# Designing a minibinder for an integron gene cassette protein

The target is an integron gene cassette protein: MDSRAFTKLIEFLEKVLAIKGSIAHGSEESENWWVKFTIDTTHHLAWHTVQELGHVLNYLSLEERLPTSFYPVSPPPYMNGGPNDFLSWVIECENTEFRPGTCAEWLEGRLPRPVNDTSMWEID

The starting design is a 72-residue minibinder: QRRETVELPNGDTVEVIVTREVVGDTVIDDFLFFFPKKKRPFVFRFKMIRPEGEYELKDILQLVIDILELLQ

Computed backbone of the complex, before any changes:
Amino acid sequence: MDSRAFTKLIEFLEKVLAIKGSIAHGSEESENWWVKFTIDTTHHLAWHTVQELGHVLNYLSLEERLPTSFYPVSPPPYMNGGPNDFLSWVIECENTEFRPGTCAEWLEGRLPRPVNDTSMWEID
Amino acid sequence: QRRETVELPNGDTVEVIVTREVVGDTVIDDFLFFFPKKKRPFVFRFKMIRPEGEYELKDILQLVIDILELLQ
Repeated sequence: MDSRAFTKLIEFLEKVLAIKGSIAHGSEESENWWVKFTIDTTHHLAWHTVQELGHVLNYLSLEERLPTSFYPVSPPPYMNGGPNDFLSWVIECENTEFRPGTCAEWLEGRLPRPVNDTSMWEID
Repeated sequence: QRRETVELPNGDTVEVIVTREVVGDTVIDDFLFFFPKKKRPFVFRFKMIRPEGEYELKDILQLVIDILELLQ
């Protein structure tokens, strides 16, 4: 997959307040594509960011609307300080016909501006 | 595949589905934590790829709980 296919998704993720640092990307030819990034766990919107991404990329995926998954990558707690020291997050898609740019459009249309309005997550 | 109910430290109860696949000496554990009672339901997913026998499922579950506490 051409690296330029990721531009829209990377630019979207760069606008998310709790996402920090550089955003890596890659693909296995006809098998998958992925992006990796860091969420600042000290940011007051970190949990809301995880919830919003988990709604679109995991929950809707299980309802067969998107072929995506979103999950953290961390060493075990007894190695290198665990998730306190080494925590990153991956968006992965095993259907290369579902493009990274389309993923960005789904996120943009469903996320509150870019994850800075918490009213959607409050329990009534 | 295993299905469990887990109480988080904040008192929330979530359903967890764990799928384990073994490929050679490698174990893949895929955890799906379902949060359906929120205004906007979501799934927290955790995937661990590791050598066989390195960790028990309870240790991986505790790692996920630790990550959730770090976020909240």

Every structure and every effect on binding described here comes from computation, and none has been measured.

## Step 1: K37R

The binder's K37 sits in a loop and makes no lasting contact with the target. K37R is predicted to leave the binder holding the target more tightly, and this variant becomes the best design so far.

The arginine lies against the target's Q51, hydrogen-bonds to it and forms a salt bridge with E52. Both side chains are positive, but arginine reaches farther and offers more hydrogen-bond donors, which may let it find partners that lysine misses.

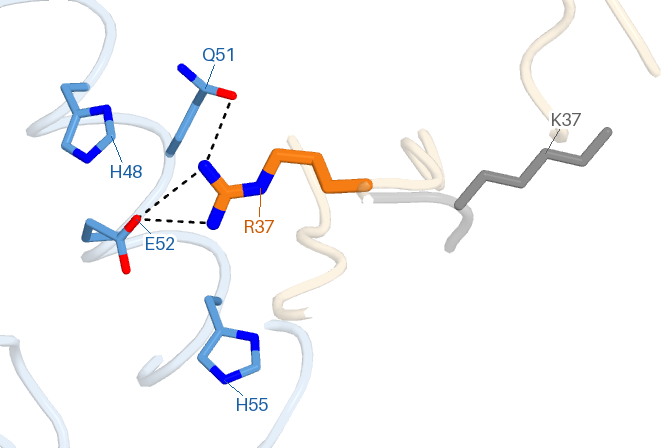
K37R near the target's Q51 and E52, with the old side chain in gray, the new one in orange and target residues in blue. Only one of the repeated predictions is pictured each time, with dashes for its possible hydrogen bonds; only those that persist from model to model count as bonds in the text.

## Step 2: R40Y

In the same binder loop, R40 rests against the target's E52 and H55, forms a salt bridge with E52 and hydrogen-bonds to the backbone of R110. With R40Y, the predicted grip on the target is greatly loosened, so R40 stays.

Tyrosine keeps only the contact with H55. A neutral ring cannot pair with glutamate as arginine does, and losing both polar links likely explains much of the drop.

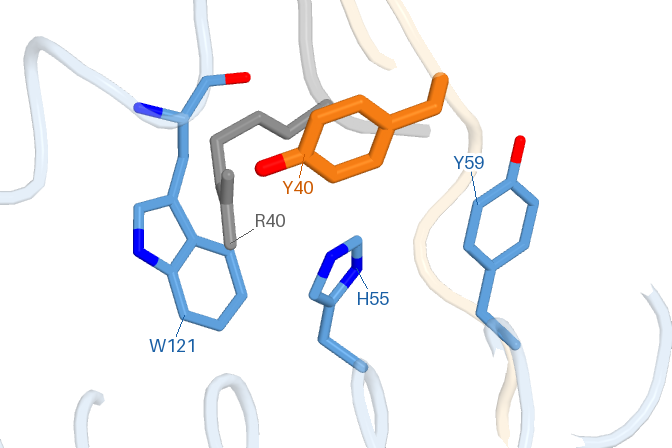
R40Y with the target's H55, Y59 and W121, the old binder overlaid on the new pose.

## Step 3: L70F

L70, in the binder's helix, touches the target's P83. If L70F is introduced, the prediction is weaker binding, and the mutation is dropped.

Phenylalanine reaches the target's T41 and N84 as well as P83. Elsewhere, though, the binder's L63 trades P77 and P83 for M79, and its I67 loses P72. The larger ring may shift the helix, gaining local contact at the expense of the overall fit.

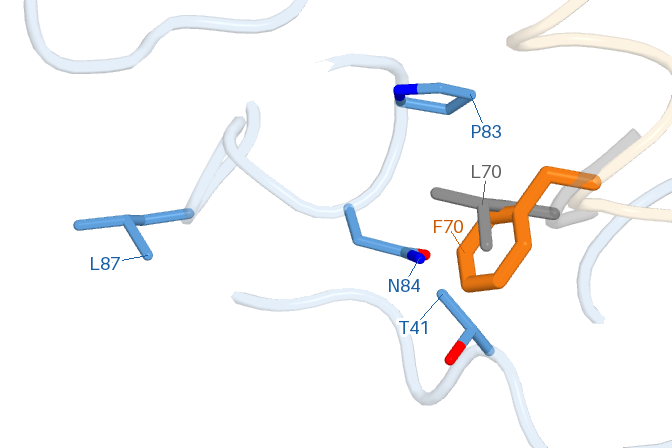
L70F beside the target's T41, P83, N84 and L87.

## Step 4: F42H

F42, on the binder's fourth strand, nestles against the target's W47, Q51, G54 and H55. In terms of predicted binding, the F42H variant is impaired, so phenylalanine remains.

Histidine keeps W47, Q51 and H55 but loses G54. Having no side chain, a helical glycine leaves a hollow, which phenylalanine plausibly fills better than a smaller, more polar ring.

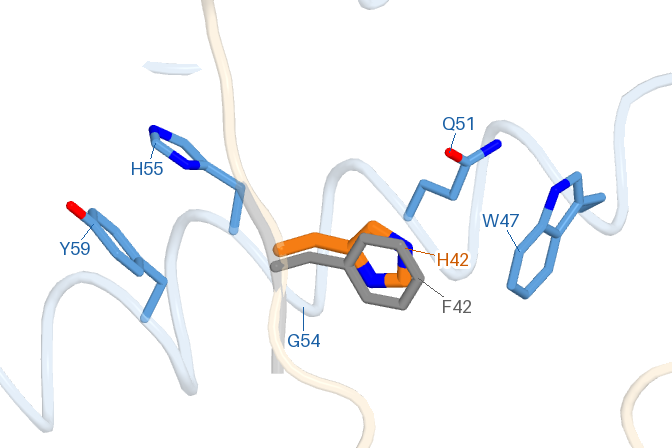
F42H among the target's W47, Q51, G54 and H55.

## Step 5: F44S/K47V/I67L/Q72M

On the binder's fourth strand, F44 contacts the target's P72 and W89, while K47 touches Y71 and forms a salt bridge with E92. The binder's helical I67 meets P72, P83, L87 and W89, and its terminal Q72 touches W47. F44S/K47V/I67L/Q72M is expected to impair binding severely, and the set is discarded.

The variant cannot be placed on the target with confidence. Losing an aromatic ring and a salt bridge could both hurt, but the effects cannot be separated.

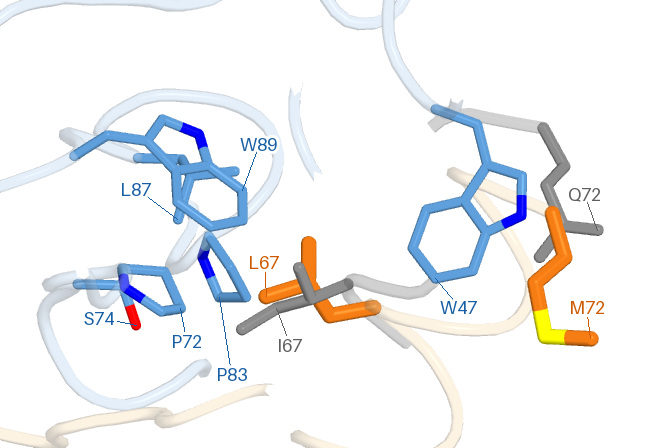
I67L and Q72M with the target's W47, P72, P83, L87 and W89.

## Step 6: R40W/K47E/L63Q/L71A

The binder's R40 and K47 form salt bridges with the target's E52 and E92, respectively. In the binder's helix, L63 touches the target's P77 and P83, and L71 sits among A46, W47, V50 and W89. Together, these mutations are predicted to leave the binder holding on far less tightly, and none is kept.

No reliable binding arrangement emerges. The set removes both positive charges, puts an acid where E92 could repel it and strips away hydrophobic surface. Any of these might contribute.

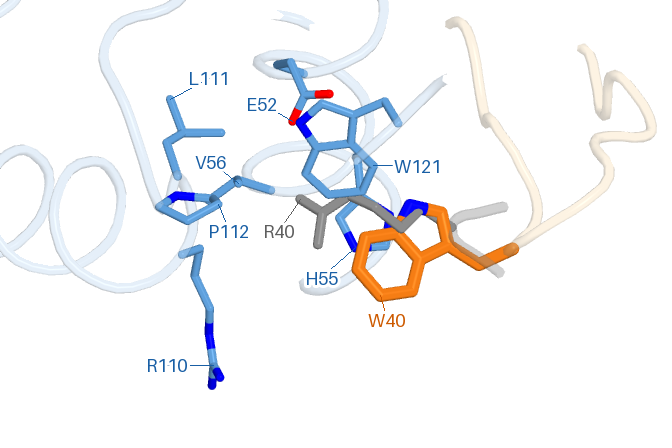
R40W near the target's E52, H55, R110 and W121.

## Step 7: Q72N

Q72, the binder's C-terminal residue, leans on the target's W47. Shortening it with Q72N loosens the predicted grip, so glutamine stays.

Asparagine still touches W47, and the binder's L70 even gains a contact with the target's N84. The contacts do not explain this result.

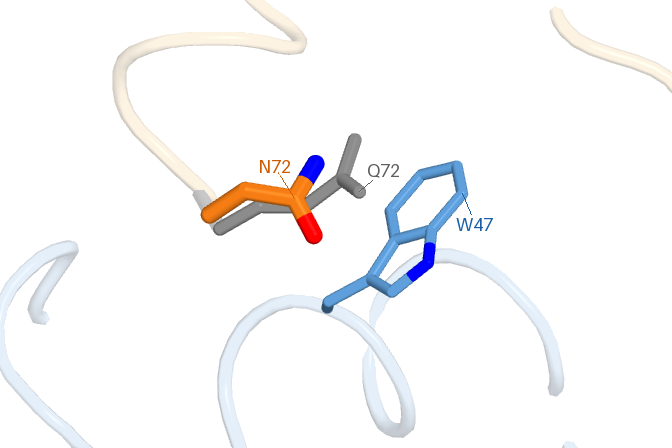
Q72N next to the target's W47.

## Step 8: V43I

V43, on the binder's fourth strand, hydrogen-bonds through its backbone to the target's N58 and the backbone of G54, and it touches N58 and Y59. With V43I, the forecast for binding is essentially no change, and valine is retained.

Isoleucine preserves all of these interactions. Both residues are hydrophobic, beta-branched and comfortable in strands, so the extra carbon seems to be tolerated without adding much.

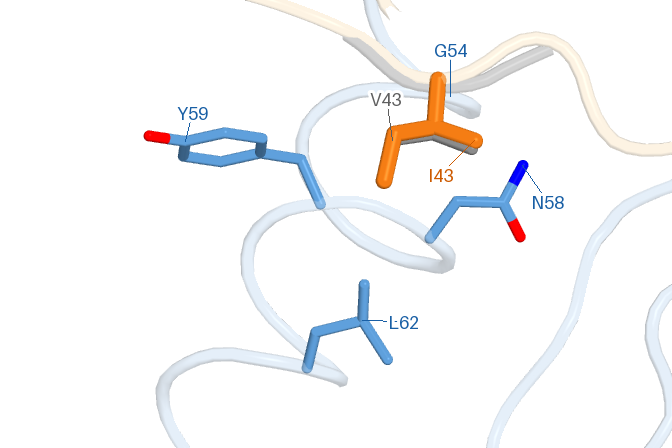
V43I with the target's G54, N58, Y59 and L62.

## Step 9: P41T

The binder's P41, in the loop leading into the fourth strand, touches the target's Y59 and makes a backbone hydrogen bond to H55. The P41T variant comes out with poorer predicted binding and is set aside.

Threonine keeps Y59 but loses the bond to H55. Its binder neighbors suffer too: R37 loses its salt bridge with E52, R40 its bond to R110, and F42 its contact with G54. Proline restricts the backbone, so it may hold this stretch in a useful shape.

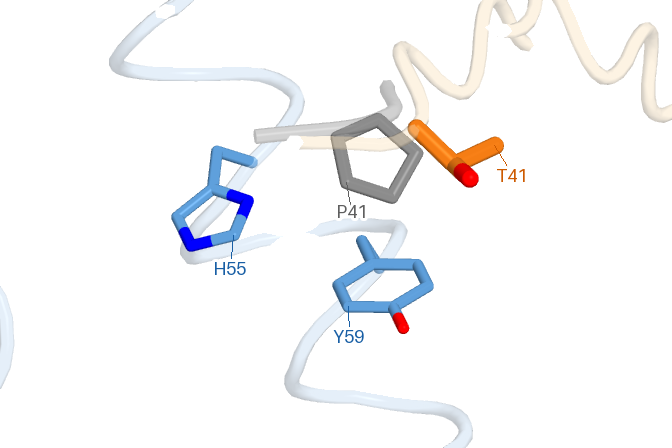
The binder's P41T beside the target's H55 and Y59.

## Step 10: R37S

The binder's R37 engages the target's Q51 and forms a salt bridge with E52. R37S is predicted to weaken binding a great deal, so arginine stays.

Serine makes no consistent contact with the target. It is short and uncharged, which suggests that polarity alone is not enough here and that reach, charge or both are needed.

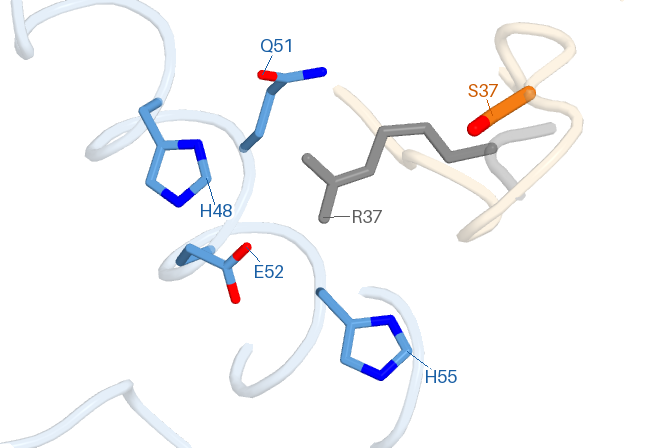
R37S near the target's Q51 and E52.

## Step 11: V43R

The binder's V43 lies against the target's N58 and Y59, with its backbone bonded to G54 and N58. V43R is expected to leave the binder much more loosely attached, and it is not carried forward.

The prediction no longer settles on a trustworthy complex. Since isoleucine is tolerated, the likely problem is fitting a long, charged side chain where the binder's backbone must approach the target closely.

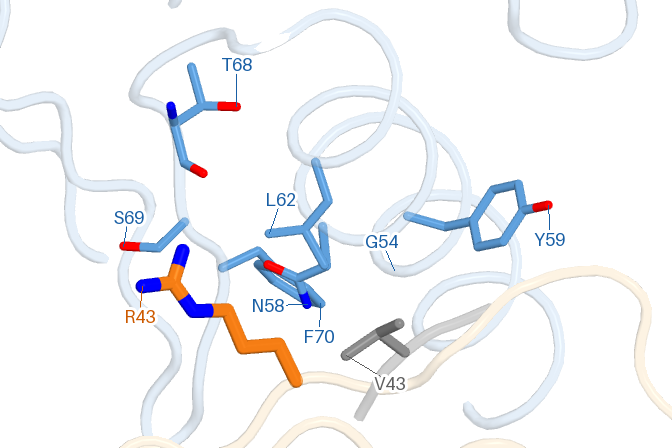
V43R with the target's G54, N58, Y59 and L62, the variant overlaid on the earlier design's pose.

## Step 12: R40T

The binder's R40 touches the target's H55 and links to E52 and the backbone of R110. Replacing it through R40T slackens the modelled grip, and arginine is kept.

Threonine, like tyrosine, retains only H55. A small residue and a large one lose the same links, which points to arginine's charged tip as the important feature. The contacts leave open why tyrosine costs more.

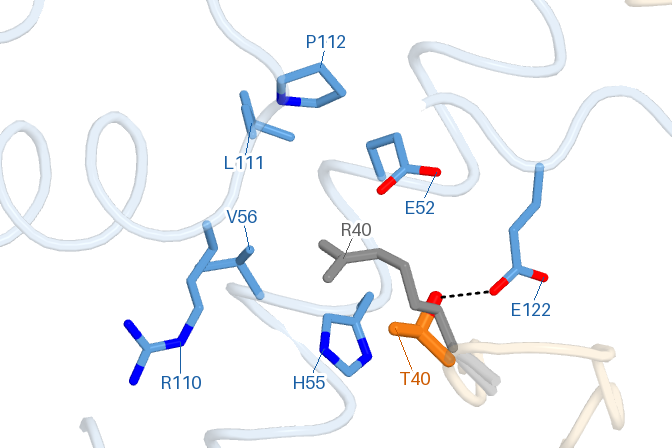
R40T near the target's E52, H55 and R110.

## Step 13: D12E

D12, on the binder's second strand, has no regular contact with the target. If D12E is introduced, the computed verdict is improved binding, making this the best design so far.

Glutamate does not reach the target either, and the binder's R37 actually loses its salt bridge with E52 and its close fit against Q51. Glutamate generally suits strands better than aspartate, so an indirect effect on the fold is possible, but the contacts cannot account for the gain.

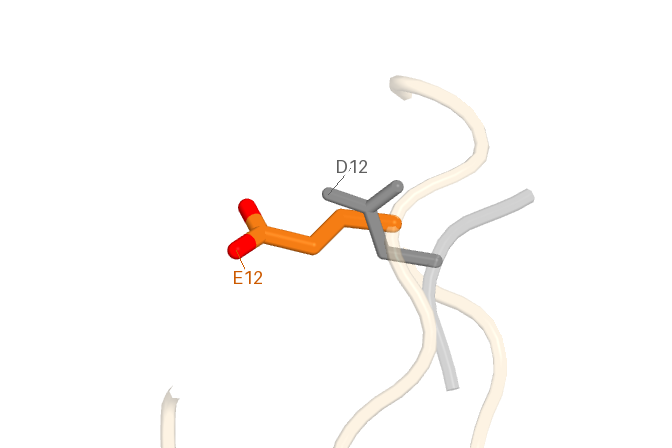
D12E on the binder, with no target residue close enough to be drawn.

## Step 14: R40I/F42Q/F44L/R45F

The binder's R40 links to the target's E52, H55 and R110, and F42 covers W47, Q51, G54 and H55. Farther along the binder, F44 meets the target's V50, P72 and W89, and R45 touches N58 and S69. For predicted binding, this variant is badly impaired, and all its mutations are dropped.

Its position on the target becomes uncertain. Earlier single mutations at R40 and F42 make those changes reasonable suspects, though the contributions of F44L and R45F remain unknown.

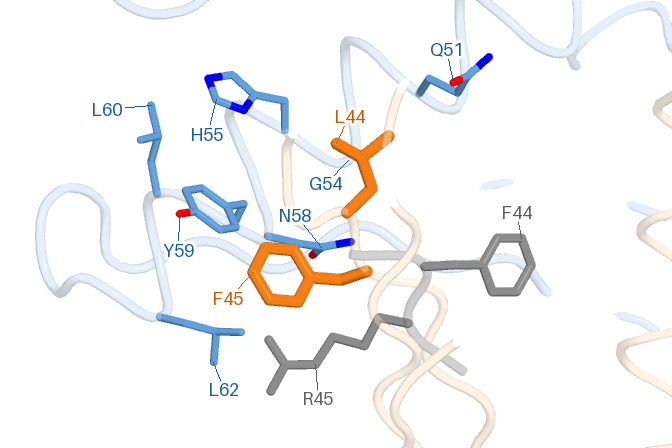
R45F and F44L with the target's G54, H55, N58 and Y59, the variant overlaid on the earlier design's pose.

## Step 15: R37F

In the best design so far, the binder's R37 only grazes the target's W47 and Q51. R37F is predicted to reduce binding sharply, so arginine remains.

Phenylalanine finds no stable partner, and the binder's V43 loses its backbone hydrogen bond with the target's G54. Taken with serine, this suggests that bulk cannot substitute for a long, positive side chain. Arginine's faint contacts do not fully explain so large a loss, but its charge may help near the acidic E52.

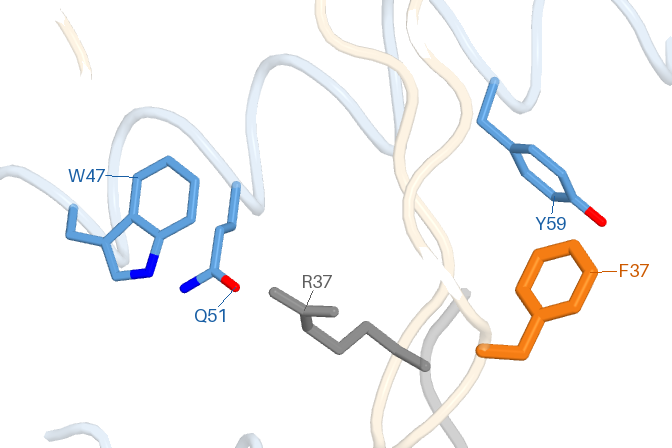
R37F near the target's W47, Q51 and Y59.

## Step 16: V22T/R50H/L57P/L63F

The binder's V22 (second strand), R50 (fourth strand) and L57 (helix) have no persistent target contacts, while its L63 touches the target's P77 and P83. The combination is predicted to leave the binder holding the target more tightly, and it becomes the best design so far.

T22, H50 and P57 also make no lasting contact, and F63 meets the target's M79 in place of the prolines. Elsewhere on the binder, F35 gains the target's W47 and L71 gains T41, while R45 loses N58. The binder may be seated a little differently, but this step cannot assign the gain to any one mutation.

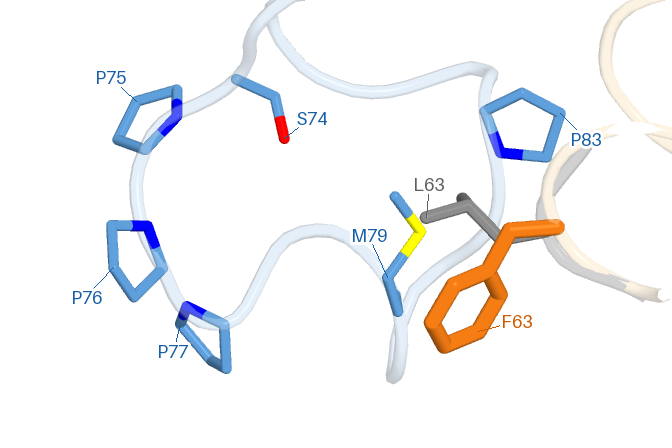
L63F beside the target's P77, M79 and P83.

## Step 17: R45Q

R45, on the binder's fourth strand, lies along the target's S69 and Y71. R45Q alters that side chain and loosens the predicted grip, so it is left out.

Glutamine keeps Y71 but loses S69, and the binder's K47 loses its salt bridge with the target's E92. Arginine's length may help seat this end of the strand against the target's sheet.

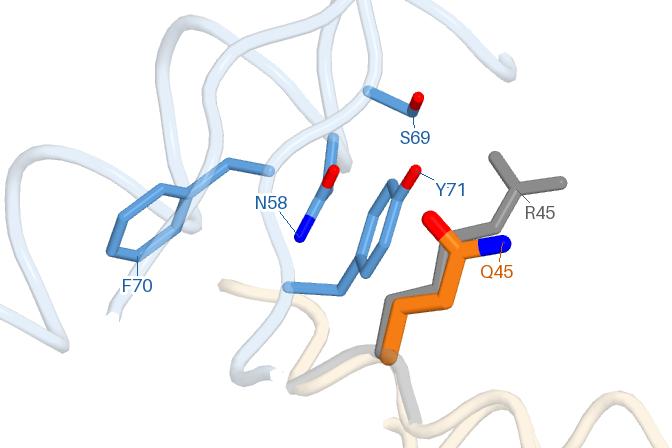
R45Q with the target's S69, F70 and Y71.

## Step 18: F63L

The binder's F63 contacts the target's M79, and F63L restores the starting leucine. The expected verdict for binding is about the same, and phenylalanine stays.

Leucine touches the target's P83 instead, while the binder's Y55 loses M79 and its L70 loses P83. Either hydrophobic residue seems adequate. The reversal also suggests that the gain in step 16 owes more to V22T, R50H or L57P, alone or together, than to L63F.

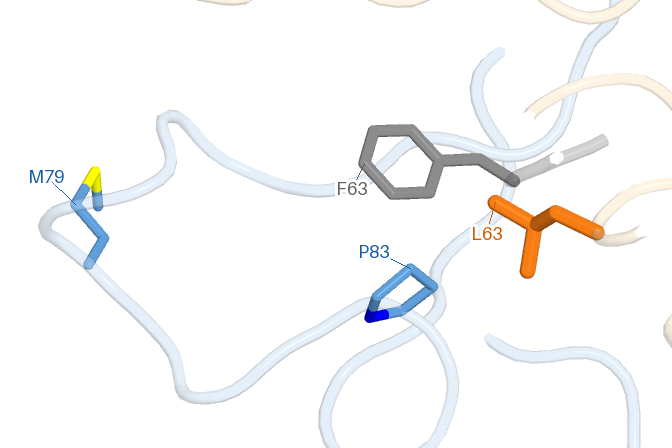
F63L near the target's M79 and P83.

## Step 19: P41F

The binder's P41 sits against the target's Y59, with a backbone hydrogen bond to H55. Predicted binding is weaker for the P41F variant, so proline is retained.

Phenylalanine keeps both interactions, and the binder's R37 and R45 regain contacts with Q51 and N58, respectively. However, its V43 loses the backbone bond to the target's G54. Threonine and phenylalanine both disturb neighboring residues, which supports the idea that proline's value lies in shaping the backbone.

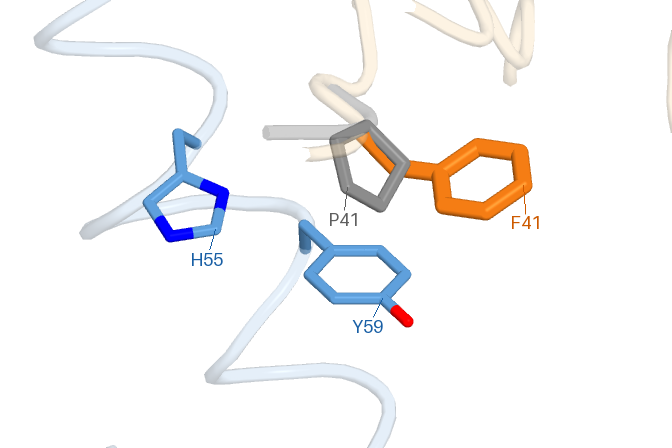
P41F beside the target's H55 and Y59.

## The resulting design

The best design overall carries D12E/V22T/K37R/R50H/L57P/L63F. Its predicted binding is far better than that of the starting design, and its interface is modelled with confidence.

Its sequence is: QRRETVELPNGETVEVIVTRETVGDTVIDDFLFFFPRKKRPFVFRFKMIHPEGEYEPKDILQFVIDILELLQ

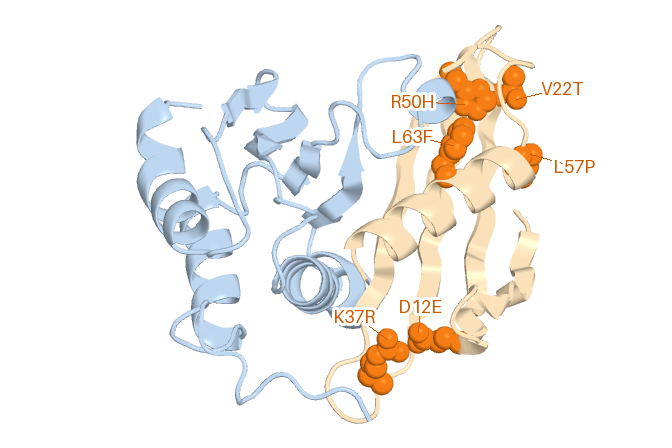
The final complex, with the target in pale blue, the binder in pale orange and side chains that differ from the start as orange spheres.

## What this target wants from a binder

The predictions favor an interface built around binder positions 40 to 47. Arginine at 40 links to the target's E52 and R110, proline at 41 appears to shape the loop, and phenylalanine at 42 covers the patch around G54. Position 43 suits valine or isoleucine, with its backbone bonded to G54 and N58. Arginine is preferred at 45, along S69 and Y71, and also at 37, although its partners there vary and end up as the target's I123.

The binder's F44, I67 and L71 supply hydrophobic contact around the target's W47, V50, P72, P83 and W89, while its K47 pairs with E92. These were changed only in groups, so their individual importance is less certain. Binder position 63 accepts leucine or phenylalanine, 70 favors leucine over phenylalanine, and 72 favors glutamine over asparagine.

The predictions argue against neutral replacements for the arginines at 37, 40 and 45, a long, charged residue at 43, and changing several central contact residues at once. Positions away from the interface are worth exploring, since some predicted gains appear to come from residues with no lasting contact with the target.